# Recognition of an archaeal ArsR-type domain by a nanobody

The target was an ArsR-type helix-turn-helix protein from Candidatus Bathyarchaeota, or possibly one domain of it. The site spanned helices, strands and loops, offering exposed backbone, polar side chains and aromatic rings.

Target sequence: MRKVRNVKTGLKARTKILFALEKESYNALFLSNISSLSYSVVLYHLNLLKKENIVKRGRKRPYYWLLTGIGQKKLIP

Starting nanobody (VHH) sequence: QVQLQESGGGLVQAGGSLRLSCTTSGLTISNYTLSWFRQAPGEEREFVGAIDGRRGNTDYADSVKGRFTISRDNAKNTFYLQMNSLKTEDTAVYYCAASGPGPRGELEASDYWGQGTQVTVSS

Predicted complex (target, then binder):
């Protein structure tokens, strides 16, 4: 049971999504499954990352997502 | 060899209910996104809804929210579309599909499709 909310919880969720998309492209239902984040949290972060041009979305439902070139650079150490 | 087969289609009166089944072989549905689509004559194929095979999270088209429910039975490698409060505009051929992860850098995954089952809603 979680006892304390952390202001960096959003950064952890974002990192999980980016790390997954570095390996393969996924729809949001798949991302929710492999990241253990709720579907709504996954969509929230995907849409923020899209506005930053870090990810992009396919045109057909269920929408697949991938890292852009900018997103790949953010994961390289 | 992967196969998906729809069943349970037919004729139903408006306001009625119908349950479609998609029986799969050659795949483990818990590893896939499981989807329903429909296509009326002269129309483009339209997304109805999807369920994650492992955790069971769902997503529905606005036109069917509150009326249609997707479920699955991983032990039977089968997933379902429960259609309630049917309307004549729900008349279509219904297709099931299974989608896995896509290759890195590609926006489309490989999909497996059923052959379709006719649903006809009469007034």

The structures and binding outcomes described here all came from prediction, and none was measured. Residues are numbered sequentially along each chain, without an antibody numbering scheme.

In the starting model, the binder's CDR1 loop met target N27, while CDR2 reached target S32, N33, Y39 and R61. Framework residue F47 rested against target R61 and P62. CDR3 ran along the target segment around S25 and extended to Y64 and L66. Each mutant was made from, and compared with, the best design up to that point, called the template.

## 1. R55Y

The CDR2 edit R55Y ranked worse than the starting design, which remained the template. Binder R55 had hydrogen-bonded to the backbone of target S32 and lain against N33. The mutant could not be placed reliably on the target, perhaps because a rigid ring could not reproduce arginine's flexible reach.

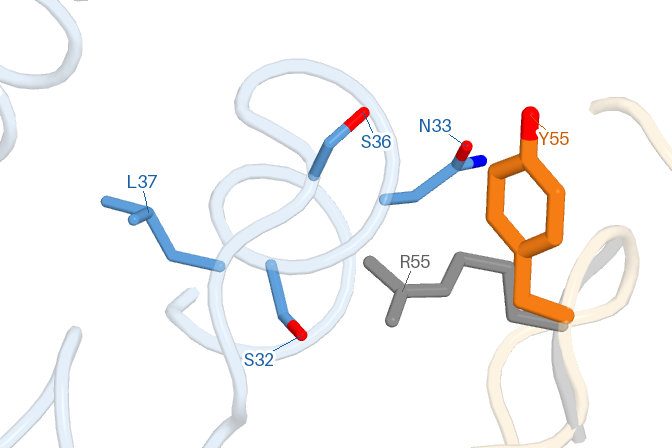
R55Y near target S32, N33 and S36, with the old side chain in gray, the new one in orange and target residues in blue. In every panel, a dashed line is a polar contact in that particular model; a bond that most other predictions lack is treated as absent in the text.

## 2. G102A

With G102A in CDR3, the modelled interface improved. Alanine kept the backbone-to-backbone hydrogen bond with target S25, gave up glycine's additional bond to that residue, and packed against target S25 and Y64. Binder L107 also gained contact with target W65. The added methyl group probably filled a small space and may have steadied the loop. This mutant became the template.

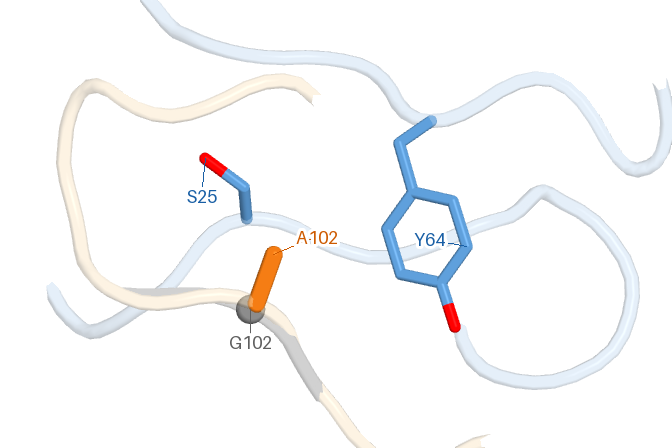
G102A beside target S25 and Y64.

## 3. A50M + P101G

The pair A50M + P101G was predicted to be strongly deleterious. Binder A50 had only grazed target L29, whereas P101 had nestled against target E24, Y26 and F30. No dependable complex emerged. Proline packs well on aromatic rings and restrains a loop, so glycine may have cost both contact and shape, although crowding by methionine was also possible.

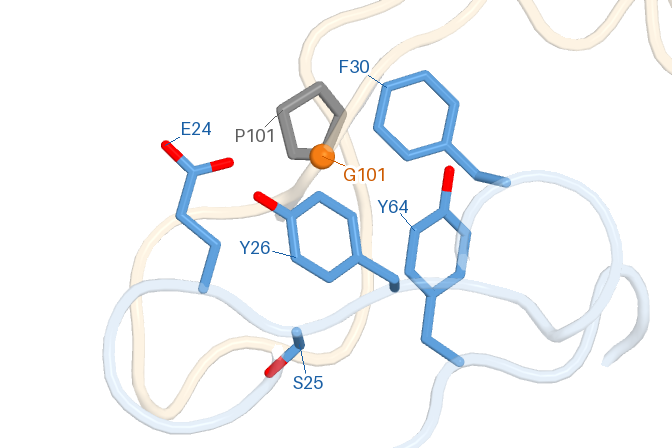
P101G with target E24, Y26 and F30.

## 4. T33Y + R104Y

The mutant T33Y + R104Y ranked far worse. In the template, binder T33 hydrogen-bonded to target N27, and binder R104 made a salt bridge with target E22 and a hydrogen bond to its backbone. Tyrosine added bulk at one position and removed charge at the other. Either could explain why the binding geometry became uncertain.

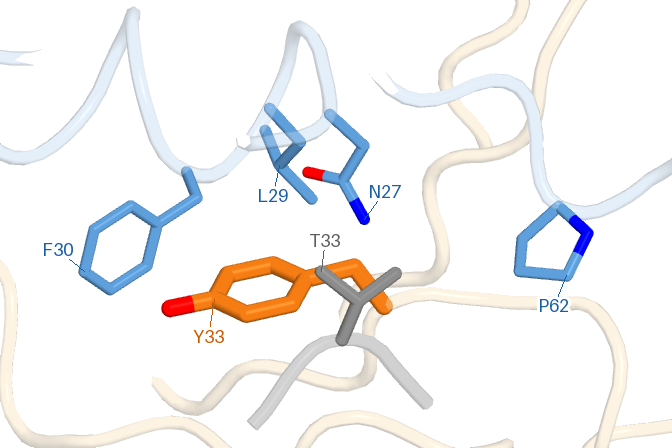
T33Y near target N27, L29 and F30.

## 5. D59M + L107F

Combining D59M + L107F was computed to be highly unfavorable. Binder D59 had formed a salt bridge with target R61 and a hydrogen bond with Y39, interactions that methionine could not replace. Binder L107 had fitted against target K56 to G58 and Y64 to L66, where phenylalanine may have been too large. Without a trustworthy model of the complex, both explanations stayed open.

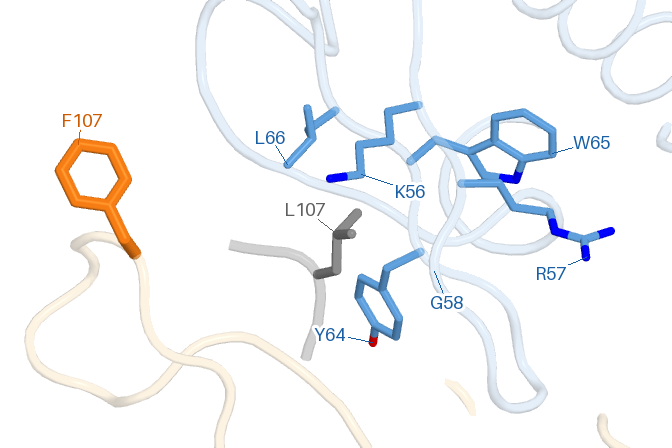
L107F laid onto the template's pose, among target K56 to G58 and Y64 to L66.

## 6. R55E + R104L

The modelled interface deteriorated sharply with R55E + R104L. Binder R55 had hydrogen-bonded to target N33 and S36 in the template, but glutamate found no lasting partner. Binder L104 lay against target E24 in place of arginine's contacts with E22 and K23, and the P103 backbone lost its bond to target S25. Nonpolar packing apparently did not repay the polar interactions lost from both loops.

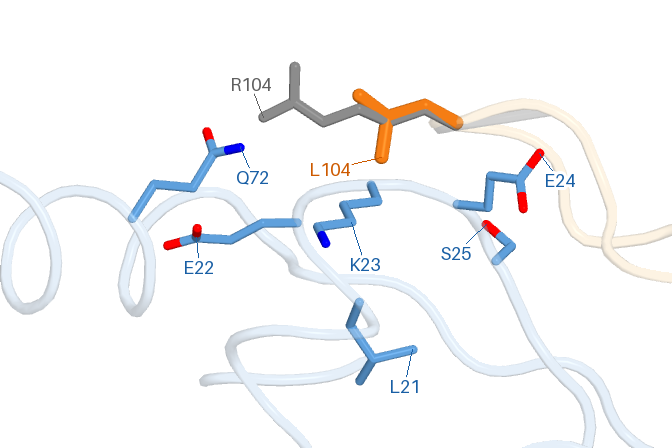
R104L beside target E22, K23 and E24.

## 7. D52R

On its own, D52R in CDR2 was predicted to be severely damaging. The short aspartate had rested against target N33, and the mutant had no well-defined placement. Arginine was plausibly too long for this spot, or its charge was ill suited to an already basic target.

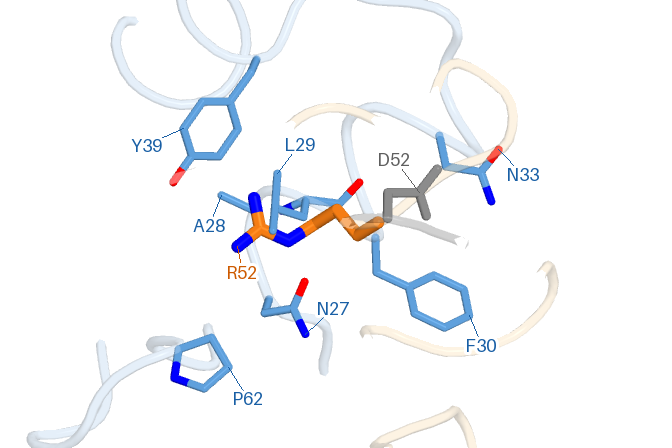
D52R superimposed on the template's pose, near target L29, F30 and N33.

## 8. N31R + T33L

The CDR1 mutant N31R + T33L ranked much worse. Binder N31 had been only marginally in contact with target F30, while T33 had hydrogen-bonded to target N27. The prediction did not settle on a binding mode. Leucine, like tyrosine earlier, replaced a small polar residue at position 33, suggesting a preference for threonine, though neither edit was tested alone.

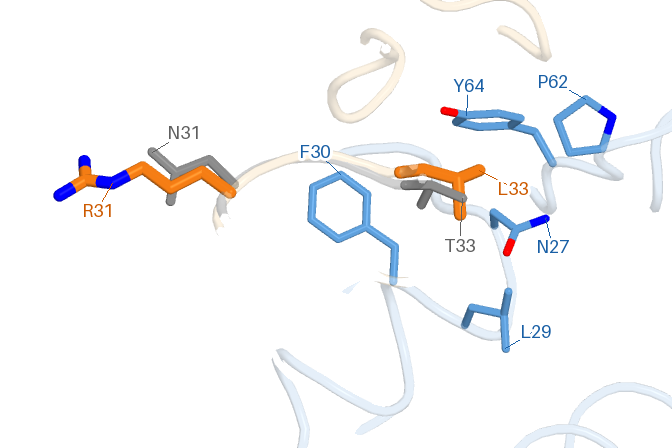
N31R + T33L with target N27, L29 and F30.

## 9. T58S + S99R

Together, T58S + S99R were computed to be very unfavorable. Binder T58 had just brushed target L29 and Y39, as binder S99 had brushed target Y64. Such faint contacts did not explain the decline, and the mutant offered no reliable structure to inspect.

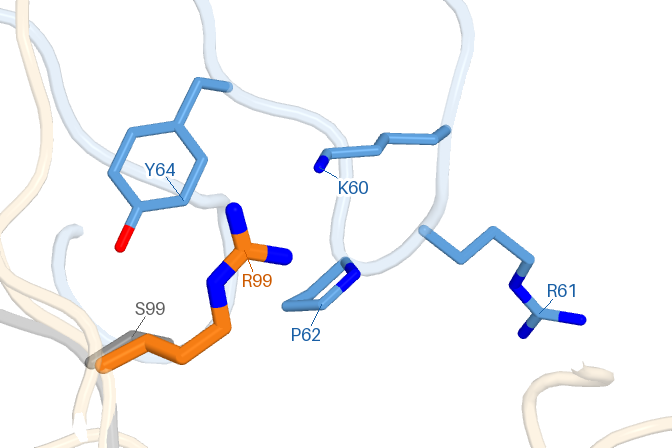
S99R laid onto the template's pose, near target K60, R61, P62 and Y64.

## 10. S35F + P101F

The edits S35F + P101F were predicted to be highly deleterious. Binder S35 had sat at the fringe of target P62, and binder P101 against target E24, Y26 and F30. The mutant's orientation was unresolved. The rings may have overfilled these spaces, and the earlier P101G mutant also hinted that proline's shape mattered, but companion edits clouded both cases.

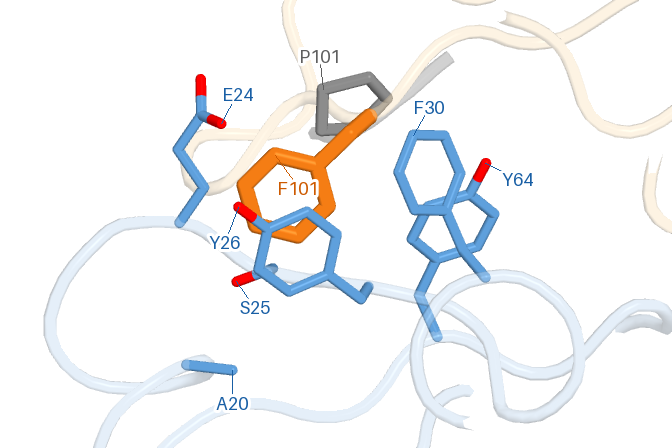
P101F overlaid on the template's pose, beside target E24, Y26 and F30.

## 11. D52H + R104S

With D52H + R104S, the design ranked far worse. Serine lacked the length and charge for binder R104's salt bridge to target E22, and histidine put a ring where binder D52 had met target N33. No convincing complex was predicted, and either edit might have been responsible.

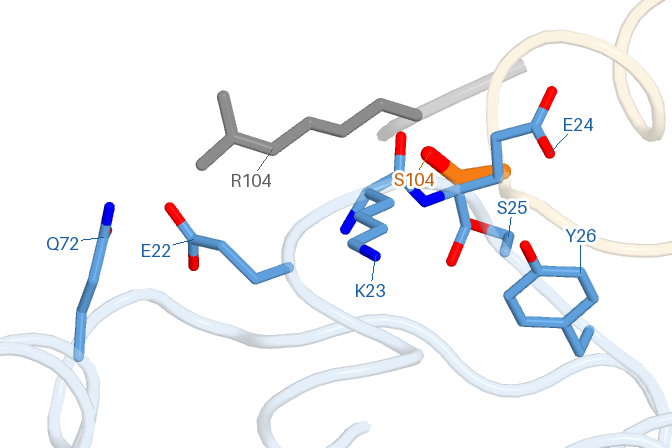
R104S laid onto the template's pose, near target E22, K23 and E24.

## 12. R54G + R104K

The pair R54G + R104K was predicted to be beneficial. Lysine preserved the salt bridge to target E22 and the hydrogen bond to its backbone, while releasing target K23. Glycine at binder position 54 largely withdrew from target N33, and binder D52 gained packing against target L29. Less crowding in CDR2 or a better-fitting cation in CDR3 could have helped. Both edits entered the template.

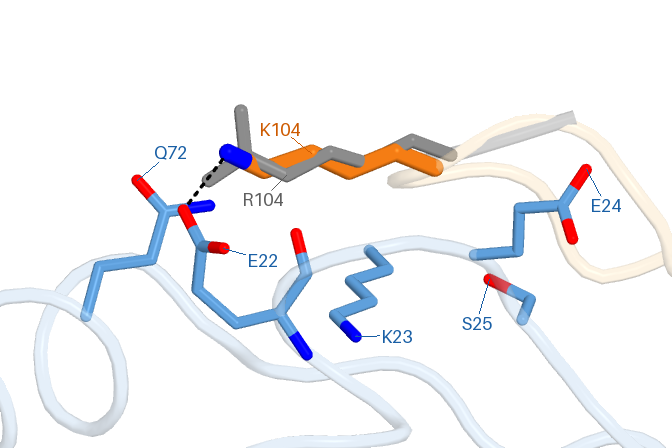
R104K beside target E22 and K23.

## 13. S99H + D111Y

The modelled interface improved with the CDR3 edits S99H + D111Y. Binder S99 had scarcely reached the target, whereas histidine packed against target P62 and Y64 and hydrogen-bonded to Y64. Binder Y111 lightly touched the same residues, where aspartate had made no persistent contact. A compact polar ring seemed well matched to this proline and tyrosine surface, although its contribution was not isolated. Both edits were carried forward.

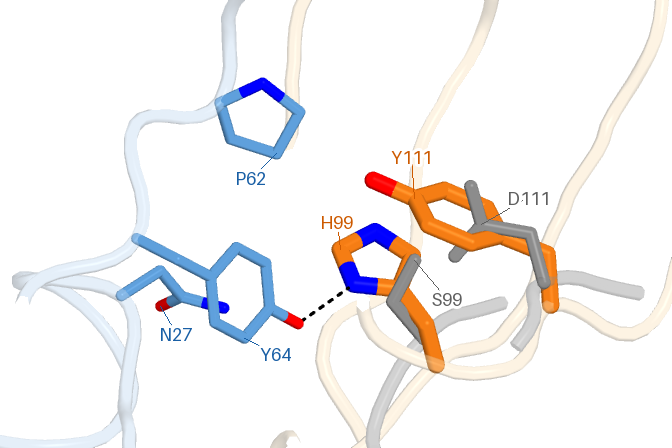
S99H + D111Y with target P62 and Y64.

## 14. G54T + G105F

The mutant G54T + G105F ranked much worse. Binder T54 gained a hydrogen bond and packing with target N33, but binder D52 lost its contact there. Binder F105 kept glycine's backbone bond to target S25 and added no packing. The contacts hardly accounted for so large a decline; one or both loops may have needed glycine's conformational freedom.

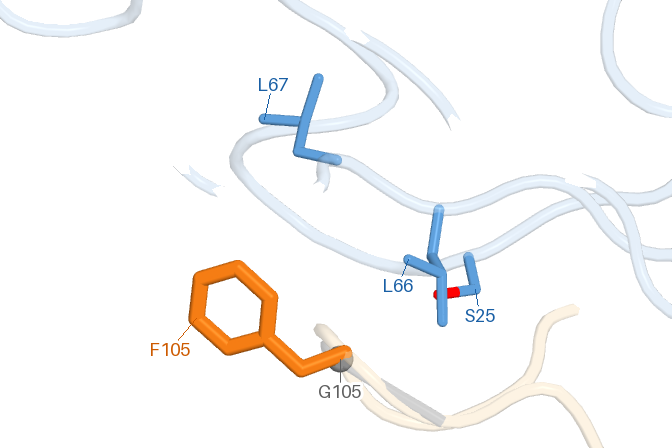
G105F near target S25, L66 and L67.

## 15. N57G + L107Q

The combination N57G + L107Q was predicted to be roughly neutral, and the template was retained. Glycine removed binder N57's hydrogen bond to target S32. Of leucine's broad packing, binder Q107 kept only target G58, but it added a hydrogen bond to the target R59 backbone. Binder D52 also gained one to target N33. The new polar contacts may have offset the losses.

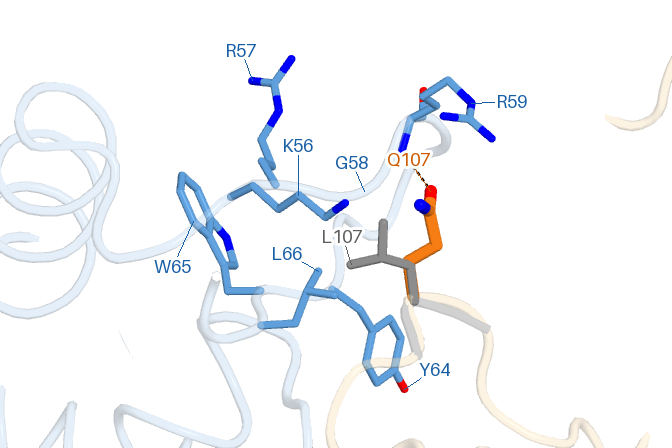
L107Q among target G58, R59, Y64 and L66.

## 16. A102G + K104R

Restoring two starting residues with A102G + K104R was computed to be strongly unfavorable. Binder positions 102 and 107 both lost packing against target Y64, and binder G105 lost its backbone bond to target S25. Binder R104 still reached the target E22 backbone, but here formed no salt bridge. The result agreed with the benefit of G102A alone, while leaving lysine's share unresolved.

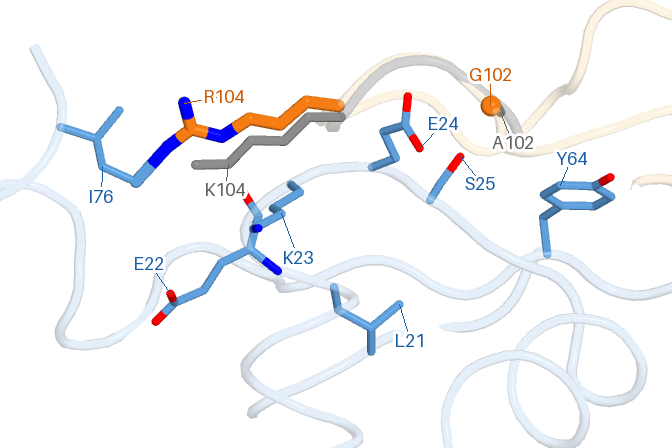
A102G + K104R with target E22, K23, S25 and Y64.

## 17. R55N + Y111L

With R55N + Y111L, the modelled interface deteriorated greatly. The shorter binder N55 met target N33 but no longer S36, and binder L111 made no stable contact. Binder H99 lost its hydrogen bond and packing with target Y64, and gains by binder D52 and A102 did not compensate. Binder Y111 may have been holding H99 in position, although R55N could also have contributed.

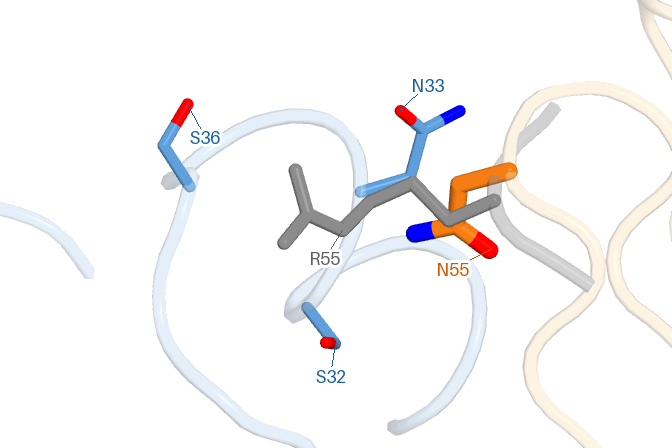
R55N beside target S32, N33 and S36.

## 18. D52N + A102K

The edits D52N + A102K were predicted to be very damaging. Binder D52 had lain against target L29 and N33, and binder A102 against target Y64 with its backbone bonded to S25. The mutant could not be positioned with any certainty. Lysine probably exceeded the room at position 102, though the loss of charge at 52 may also have mattered.

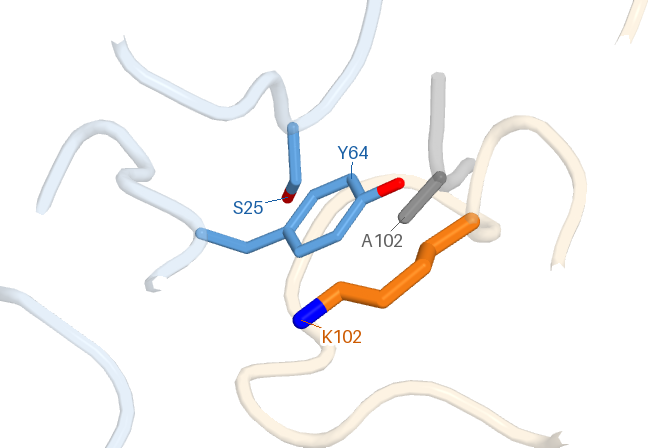
A102K near target S25 and Y64.

## 19. A102T

The single edit A102T ranked far worse. Like alanine, threonine made the backbone hydrogen bond with target S25 and packed against Y64, so the contacts did not explain the outcome. Its branched side chain may have strained a closely fitted loop.

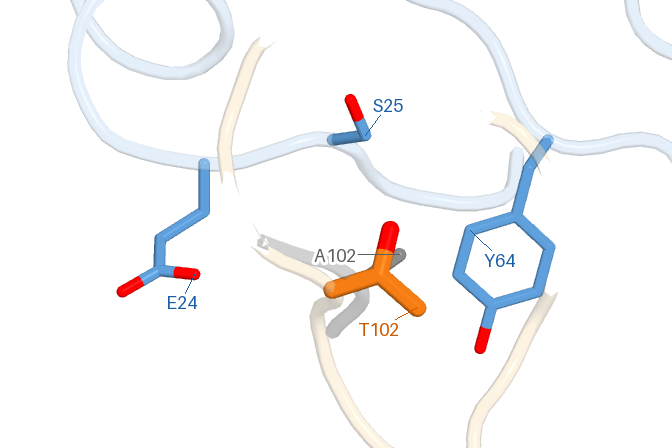
A102T with target E24, S25 and Y64.

## The resulting design

The overall best was mutant 13, which carried R54G + S99H + G102A + R104K + D111Y. It ranked far better than the starting nanobody, and its interface was predicted with confidence.

Final sequence: QVQLQESGGGLVQAGGSLRLSCTTSGLTISNYTLSWFRQAPGEEREFVGAIDGGRGNTDYADSVKGRFTISRDNAKNTFYLQMNSLKTEDTAVYYCAAHGPAPKGELEASYYWGQGTQVTVSS

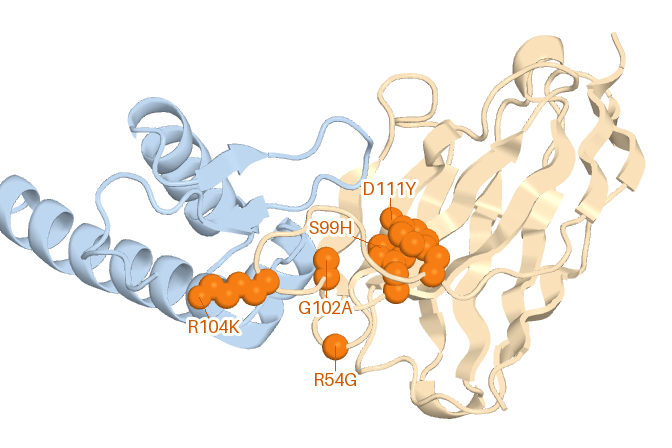
The whole final complex, with the target in pale blue, the binder in pale orange and side chains that differ from the start as orange spheres.

## What the target favored in a binder

The predictions favored a CDR3 whose backbone hydrogen-bonded to target S25, with compact side chains fitted around target Y64. The clearest preference was for alanine at binder position 102, where single edits showed both glycine and threonine to rank worse.

Paired edits gave more tentative support to proline at binder position 101 against target Y26 and F30, a cation at 104 facing target E22 (lysine in the best design), and histidine at 99 with tyrosine at 111 near target P62 and Y64. Binder L107 packed broadly, yet glutamine was tolerated alongside N57G.

Elsewhere, the favored designs kept a small polar T33 at target N27, a short D52 and a long R55 around target N33, and an acidic D59 opposite target R61. Framework F47 also contacted the target but was never varied.

The predictions argued against arginine at binder position 52, tyrosine at 55 and the larger residues tried at 102. Less directly, they disfavored removing the charge at 104 or replacing the glycines at 54 and 105 together. Added bulk usually accompanied a worse ranking, the exception being the pair of rings beside target P62 and Y64.